A tyrosine on one of the target's helices offers a binder both an aromatic ring to lean against and a hydroxyl for hydrogen bonding. It belongs to a patch of leucines and aromatic residues, bordered by charged side chains, on an Hpt domain-containing protein from an unclassified Halobacteriovorax.

Target sequence: MIFVKADIDPELVSLIPDFIKYTLLDYEKLSSFYKLNDIGGMSSVCHTILGSAKSYGFFQLDQIVFNLQKALKDGDEDSLQKWFETLSRYAEFLKEQYC

Starting design, a 71-residue minibinder: QTEEEAERELEEAYEYYQNVDDDEVTVEDVEESLEEIAEIFKENGDSDEIRDIFFMFAPLLVQKKRRLRRQ

A model of the two together, with the target as the first chain:
């Protein structure tokens, strides 16, 4: 997946710094749950991110986390690893573009 | 105000806007609500529940304000 910048609504721009901060903290929680093989914890964090990412114009984040959540529900370990690695690369992209 | 009271206020405001018709609220009402939920978030940002609701709810209010301004 080639990463592109979010399509941010101008009226939400003032919220983006906090949105990025807390999204990256959520990524760190998800990473910790992944290392612990804590499926319930990962699912909970996915649900949080899916509740807001699309609204702030982060459509690729929404797509990645949706697929990660699907892999969790399906018990598909290969997909889980793929999408977690994709999310990790996306988190670095967020740091580069918005931090 | 306790954190539980703040979360309840945020949830009640969210439910209100899910049920209200556009002709029952003004742009000024929505702007006041945005300021109110931003203050709740500022004062309770360590709460995961309040933070999650705020980031979900704020863009819905912005979209509502924009819709009302077009009328």
């Amino acid at each position: 997946m080639i990463f592109v910048k979010a399509d941010i609504d101008p009226e939400l721009v003032s919220l983006i710094p906090d949105f990025i901060k807390y999204t990256l903290l959520d990524y760190e929680k998800l990473s910790s749950f992944y290392k612990l093989n804590d499926i319930g914890g990962m699912s909970s964090v996915c649900h949080t991110i899916l509740g807001s990412a699309k609204s702030y114009g982060f459509f690729q984040l929404d797509q990645i986390v949706f697929n990660l959540q699907k892999a969790l529900k399906d018990g598909d370990e290969d997909s889980l690893q793929k999408w977690f690695e994709t999310l990790s690369r996306y988190a670095e992209f967020l740091k580069e573009q918005y931090c | 105000q306790t954190e539980e009271e703040a979360e309840r206020e945020l949830e009640e405001a969210y439910e209100y806007y899910q049920n209200v018709d556009d002709d029952e609220v003004t742009v000024e009402d929505v702007e006041e609500s945005l300021e109110e939920i931003a203050e709740i978030f500022k004062e309770n940002g360590d709460s995961d529940e309040i933070r999650d609701i705020f980031f979900m709810f704020a863009p819905l209010l912005v979209q509502k304000k924009r819709r009302l301004r077009r009328q």

All structures and binding outcomes here are computational estimates, and none has been measured.

The binder initially makes most of its contacts through helix 3. Its F54, F55, P59 and V62 lie along the patch formed by target L12, L15, F19, Y22 and Y56, the tyrosine just described. At one end, binder D48 pairs with target K29; at the other, binder R66 and R69 face target acids. Each variant is made from, and compared with, the best design so far, called the incumbent.

## Variant 1: F41N and R51E

Together, F41N and R51E are predicted to weaken binding greatly. In the incumbent, binder F41 on helix 2 rests against target D18 and Y22, while R51 lies on Y22 near the like-charged target K29. Glutamate might seem a better neighbor for lysine, but the variant finds no reliable placement. Lost packing may outweigh any electrostatic benefit.

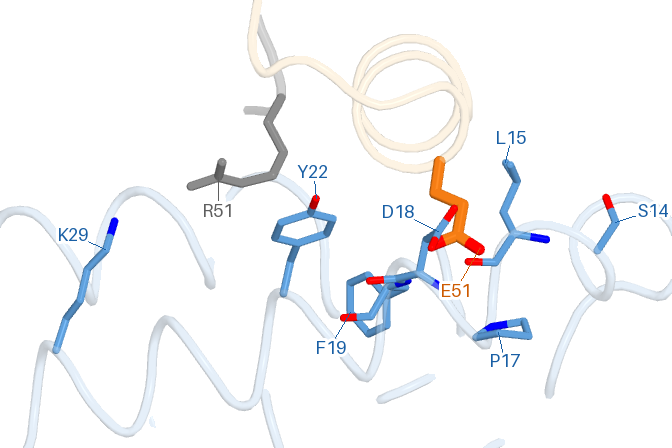
R51E, overlaid on the incumbent's pose, with the old side chain gray, the new one orange and target residues including Y22 and K29 blue. Throughout, dashed lines are the polar contacts of just the one model drawn; some don't hold up in repeat predictions, and the text doesn't count them.

## Variant 2: A58S and P59G

With A58S and P59G, the design ranks lower. The serine gains a hydrogen bond to target Y56, but glycine gives up the proline's packing against target L12, S55 and Y56. Farther along, binder R66 loses its salt bridge to target E11. The new contacts probably cannot repay these losses.

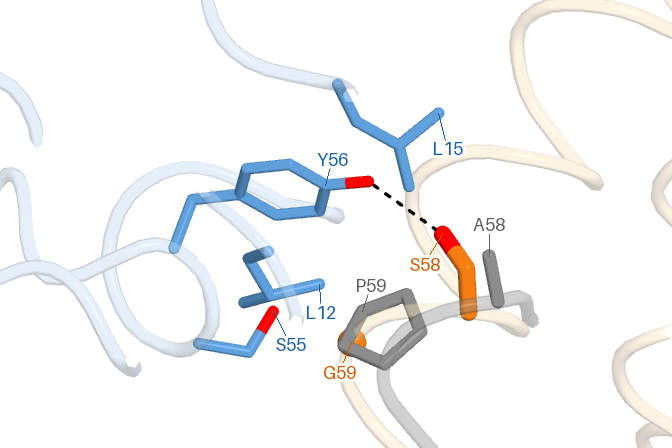
P59G and A58S beside target L12, L15, S55 and Y56.

## Variant 3: R51Y and K65R

R51Y with K65R makes the modelled interaction much weaker. The tyrosine still lies against target Y22, and R65 forms a salt bridge to target E11 as binder R69 loses its own. These modest exchanges do not explain so large a drop.

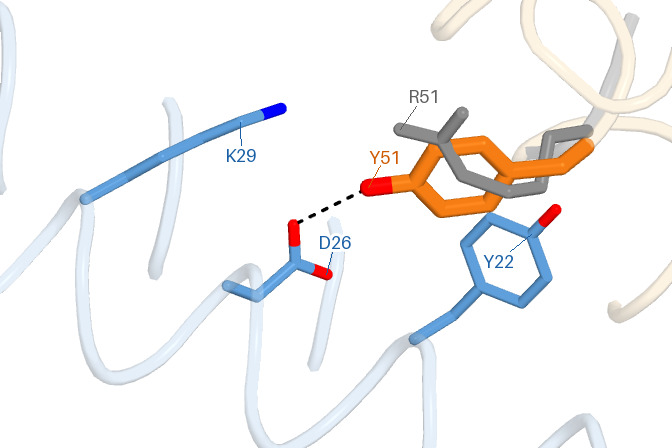
R51Y near target Y22, D26 and K29.

## Variant 4: F55Y and A58M

F55Y and A58M are expected to hurt considerably. Binder F55 nestles among target D18, F19, Y22 and Y56; tyrosine keeps the aromatic neighbors but loses D18. Methionine reaches target L15, while binder F41 parts from target Y22. The added hydroxyl may fit poorly, though its effect cannot be separated from the methionine's.

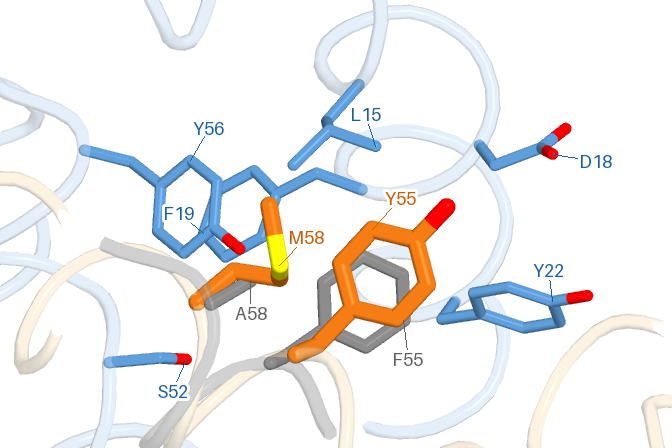
F55Y and A58M among target L15, D18, F19, Y22 and Y56.

## Variant 5: E7L and R51H

The variant carrying E7L and R51H ranks far lower. Binder position 7, on helix 1, makes no lasting contact in either form. Histidine stays against target Y22, although binder F41 loses that contact. Again, removing the positive charge near target K29 brings no net gain.

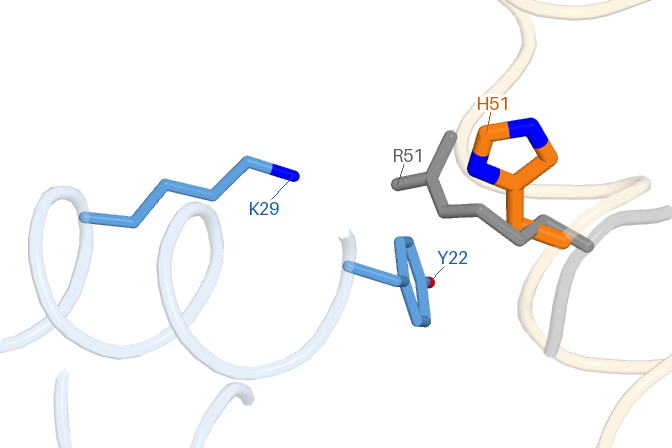
R51H beside target Y22 and K29.

## Variant 6: R51L and R69K

R51L and R69K are predicted to weaken binding. Leucine preserves the contact with target Y22, but lysine does not hold the salt bridge that binder R69 makes to target E11. Lysine is shorter than arginine and has fewer hydrogen-bond donors, which may contribute despite the unchanged charge.

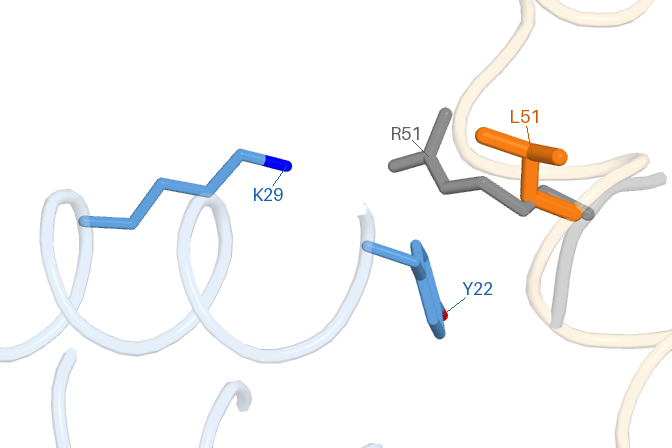
R51L next to target Y22 and K29.

## Variant 7: R8E and N44F

R8E and N44F leave the modelled interaction essentially unchanged. Neither binder position, one on helix 1 and the other in a loop, consistently meets the target before or after mutation, which probably explains the indifference. The starting design remains the incumbent.

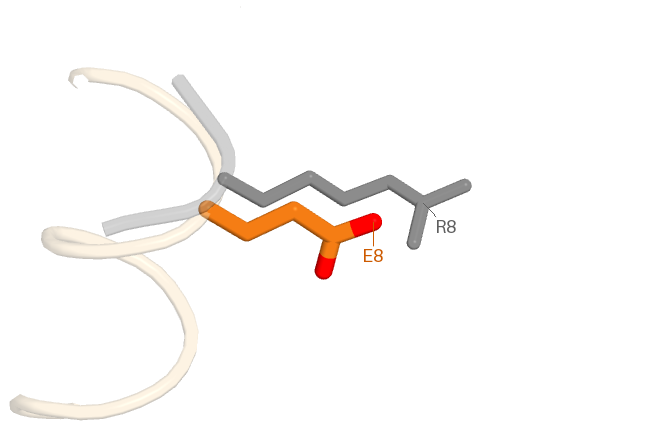
R8E, with no target residue near enough to draw.

## Variant 8: F55L and P59I

After F55L and P59I, predicted binding is much weaker, and the binder has no dependable docking position. Both replacements are hydrophobic, but leucine lacks the flat face that meets target F19 and Y22, and isoleucine branches where proline fits against target L12, S55 and Y56. Shape seems to matter as well as greasiness.

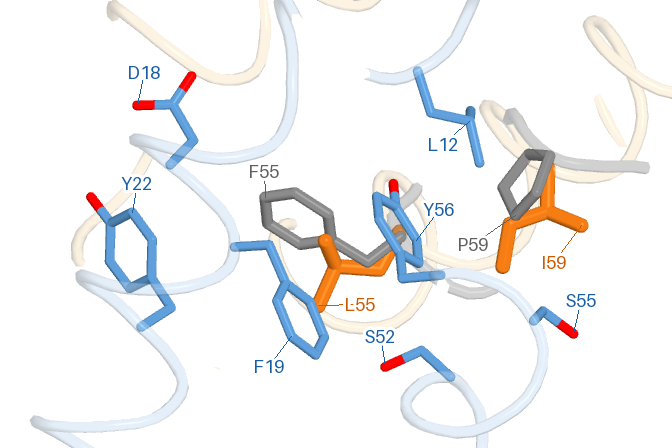
F55L and P59I with target L12, F19, Y22, S55 and Y56.

## Variant 9: F55Q and K65Q

Introducing F55Q and K65Q drops the design far down the ranking. Its placement is too uncertain to assign contacts. Since binder K65 only grazes target E11 in the incumbent, the likelier cause is a polar amide replacing the ring amid the target's aromatic residues.

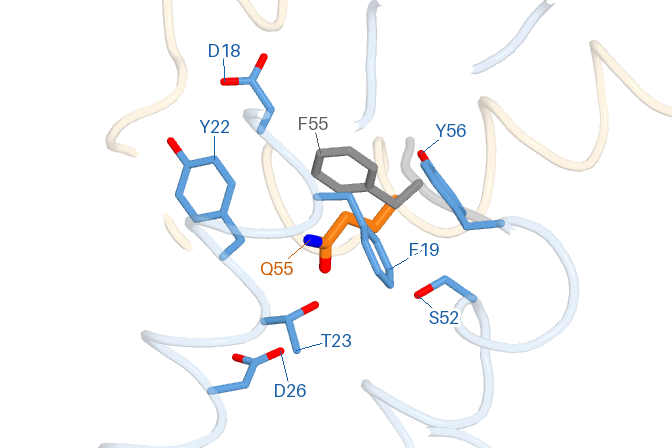
F55Q near target D18, F19, Y22 and Y56.

## Variant 10: R66W and R69S

R66W with R69S is expected to hurt badly. In the incumbent, binder R66 forms salt bridges with target D9 and E11, and R69 with E11. Neither neutral replacement keeps a stable contact, suggesting that this acidic edge needs positive partners and that bulk is no substitute.

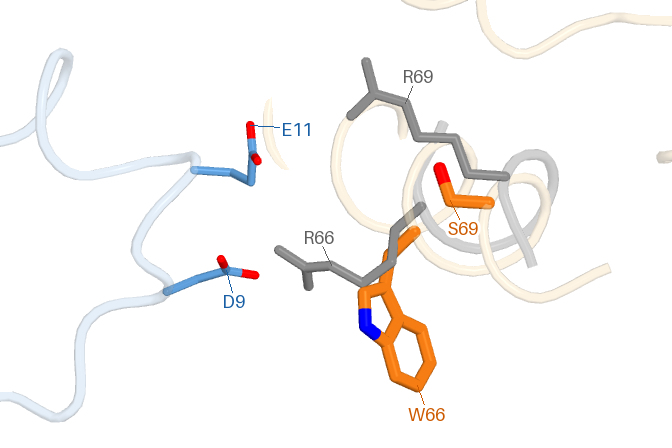
R66W and R69S with target D9 and E11.

## Variant 11: F55M and P59L

The modelled interaction gets far weaker with F55M and P59L. Where the original rings both meet target Y56, flexible methionine and branched leucine yield no well-defined complex. As in variant 8, aliphatic replacements apparently fail to reproduce the fit, though either mutation could be responsible.

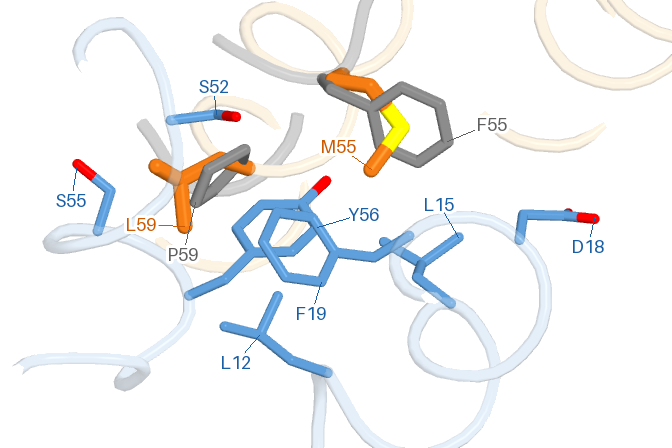
F55M and P59L beside target L12, L15, F19, S55 and Y56.

## Variant 12: F55H and R66N

F55H paired with R66N ranks much lower. Histidine retains the phenylalanine's neighbors and hydrogen bonds to target D18 and Y56. Asparagine trades the salt bridges to target D9 and E11 for a hydrogen bond to D9. Burying a polar ring and losing charge pairing may both cost more than the new bonds return.

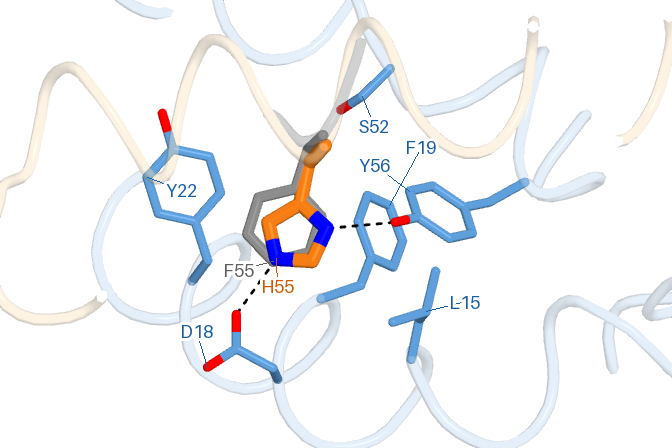
F55H among target D18, F19, Y22 and Y56.

## Variant 13: M56P and K65R

M56P and K65R are predicted to strengthen binding, and both enter the new incumbent. Proline, like methionine, only brushes target G51 and S52. Binder R65 takes over from R69 in pairing with target E11, and target Y22 gains a backbone hydrogen bond from binder G45 while losing contact with F41.

The new salt bridge and hydrogen bond also appear in variant 3, so they alone do not ensure a gain. Proline may help by constraining the local backbone, but neither mutation is tested alone.

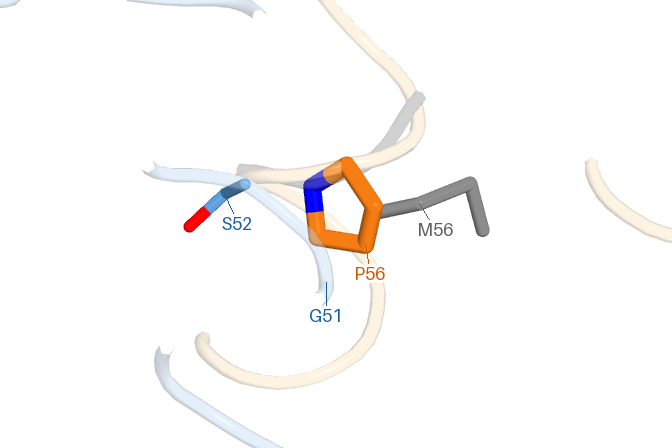
M56P beside target G51 and S52.

## Variant 14: P56A and A58Q

Against the new incumbent, P56A with A58Q ranks far lower. Alanine remains in marginal contact with target G51 and S52. Glutamine reaches target L15, but binder F54 loses that leucine, and G45 loses its bond to target Y22. Releasing the proline's constraint, or setting an amide against a hydrophobic residue, may unsettle the fit.

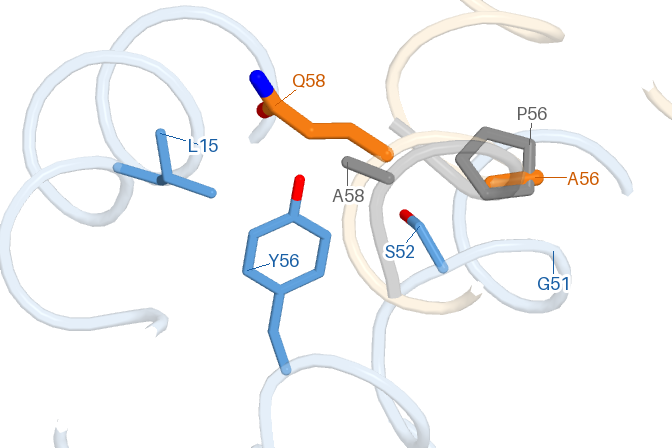
A58Q and P56A near target L15, G51, S52 and Y56.

## Variant 15: F54N and F55K

A large loss of binding is predicted for F54N and F55K, with no trustworthy arrangement of the complex. The incumbent's F54 covers target L15, and its F55 sits among the target's aromatics. An amide and a charged amine are probably too costly to strip of water on this surface.

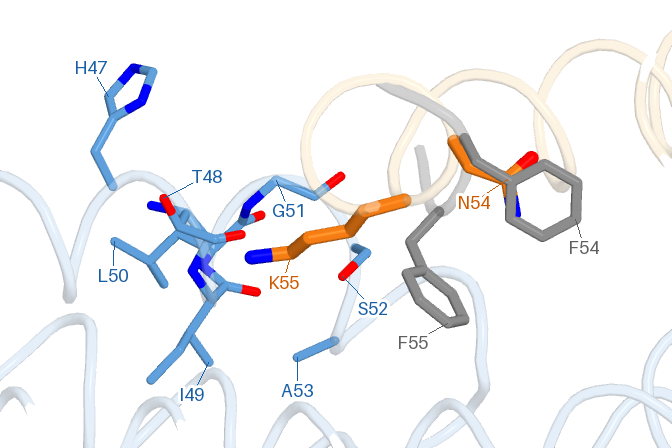
F55K and F54N, overlaid on the incumbent's pose, with target H47 through A53.

## Variant 16: F55Y and R69Y

F55Y and R69Y sharply weaken the modelled interaction and leave the binder's position unresolved. Binder R69 now only skims target E11, so it has little contact to lose. Taken with variant 4, this suggests that the site around binder F55 resists even an added hydroxyl.

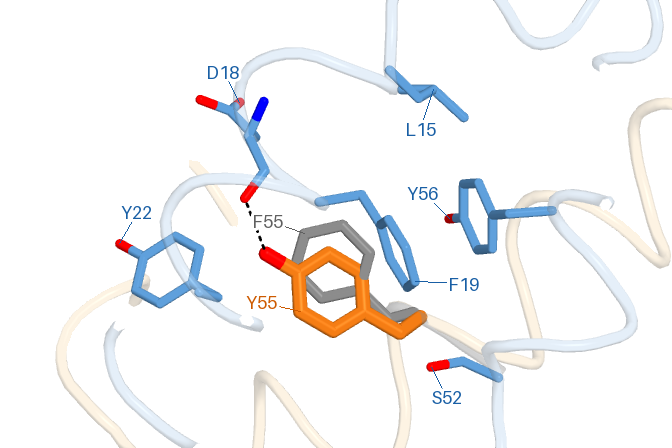
F55Y with target L15, D18, F19, Y22 and Y56.

## Variant 17: A38L and A58Y

A38L and A58Y are expected to help, and both are kept. Where binder A58 scarcely reaches the target, tyrosine lies against target L12 and L15, although binder V62 gives up L12. On helix 2, L38 gains a light touch on target L15. Fuller coverage of the leucines plausibly explains the gain, but the credit belongs to the pair.

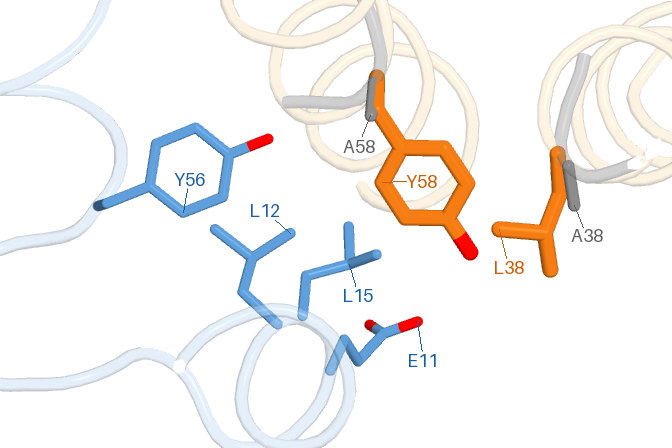
A58Y and A38L beside target E11, L12, L15 and Y56.

## The resulting design

Variant 17 is the best overall and ranks far above the start, carrying A38L, M56P, A58Y and K65R.

Final sequence: QTEEEAERELEEAYEYYQNVDDDEVTVEDVEESLEEILEIFKENGDSDEIRDIFFPFYPLLVQKRRRLRRQ

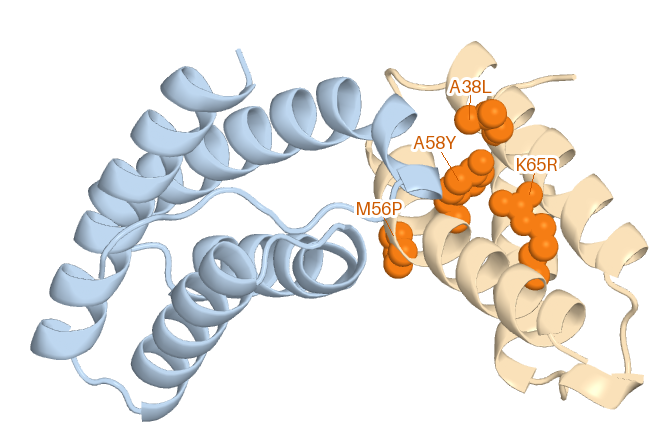
The final complex, with the target pale blue, the binder pale orange and side chains that differ from the start as orange spheres.

The predictions favor a closely fitted hydrophobic center on binder helix 3. Phenylalanine at 55 meets target D18, F19, Y22 and Y56, and proline at 59 fits against target L12, S55 and Y56. Binder F54 covers target L15, and tyrosine at 58, accompanied by L38, spans target L12 and L15.

Around that center, they favor arginines at binder 65 and 66 facing the target's acidic D9 and E11, with proline at binder 56. At the other end, the best design keeps D48 paired with target K29, and R51 and the G45 backbone against target Y22.

They argue against replacing binder F55 or P59, removing the charge of R66, or exchanging R51 merely because a like charge is nearby. Every variant that does so ranks lower, though each carries two mutations, so the lesson for any single position remains an inference.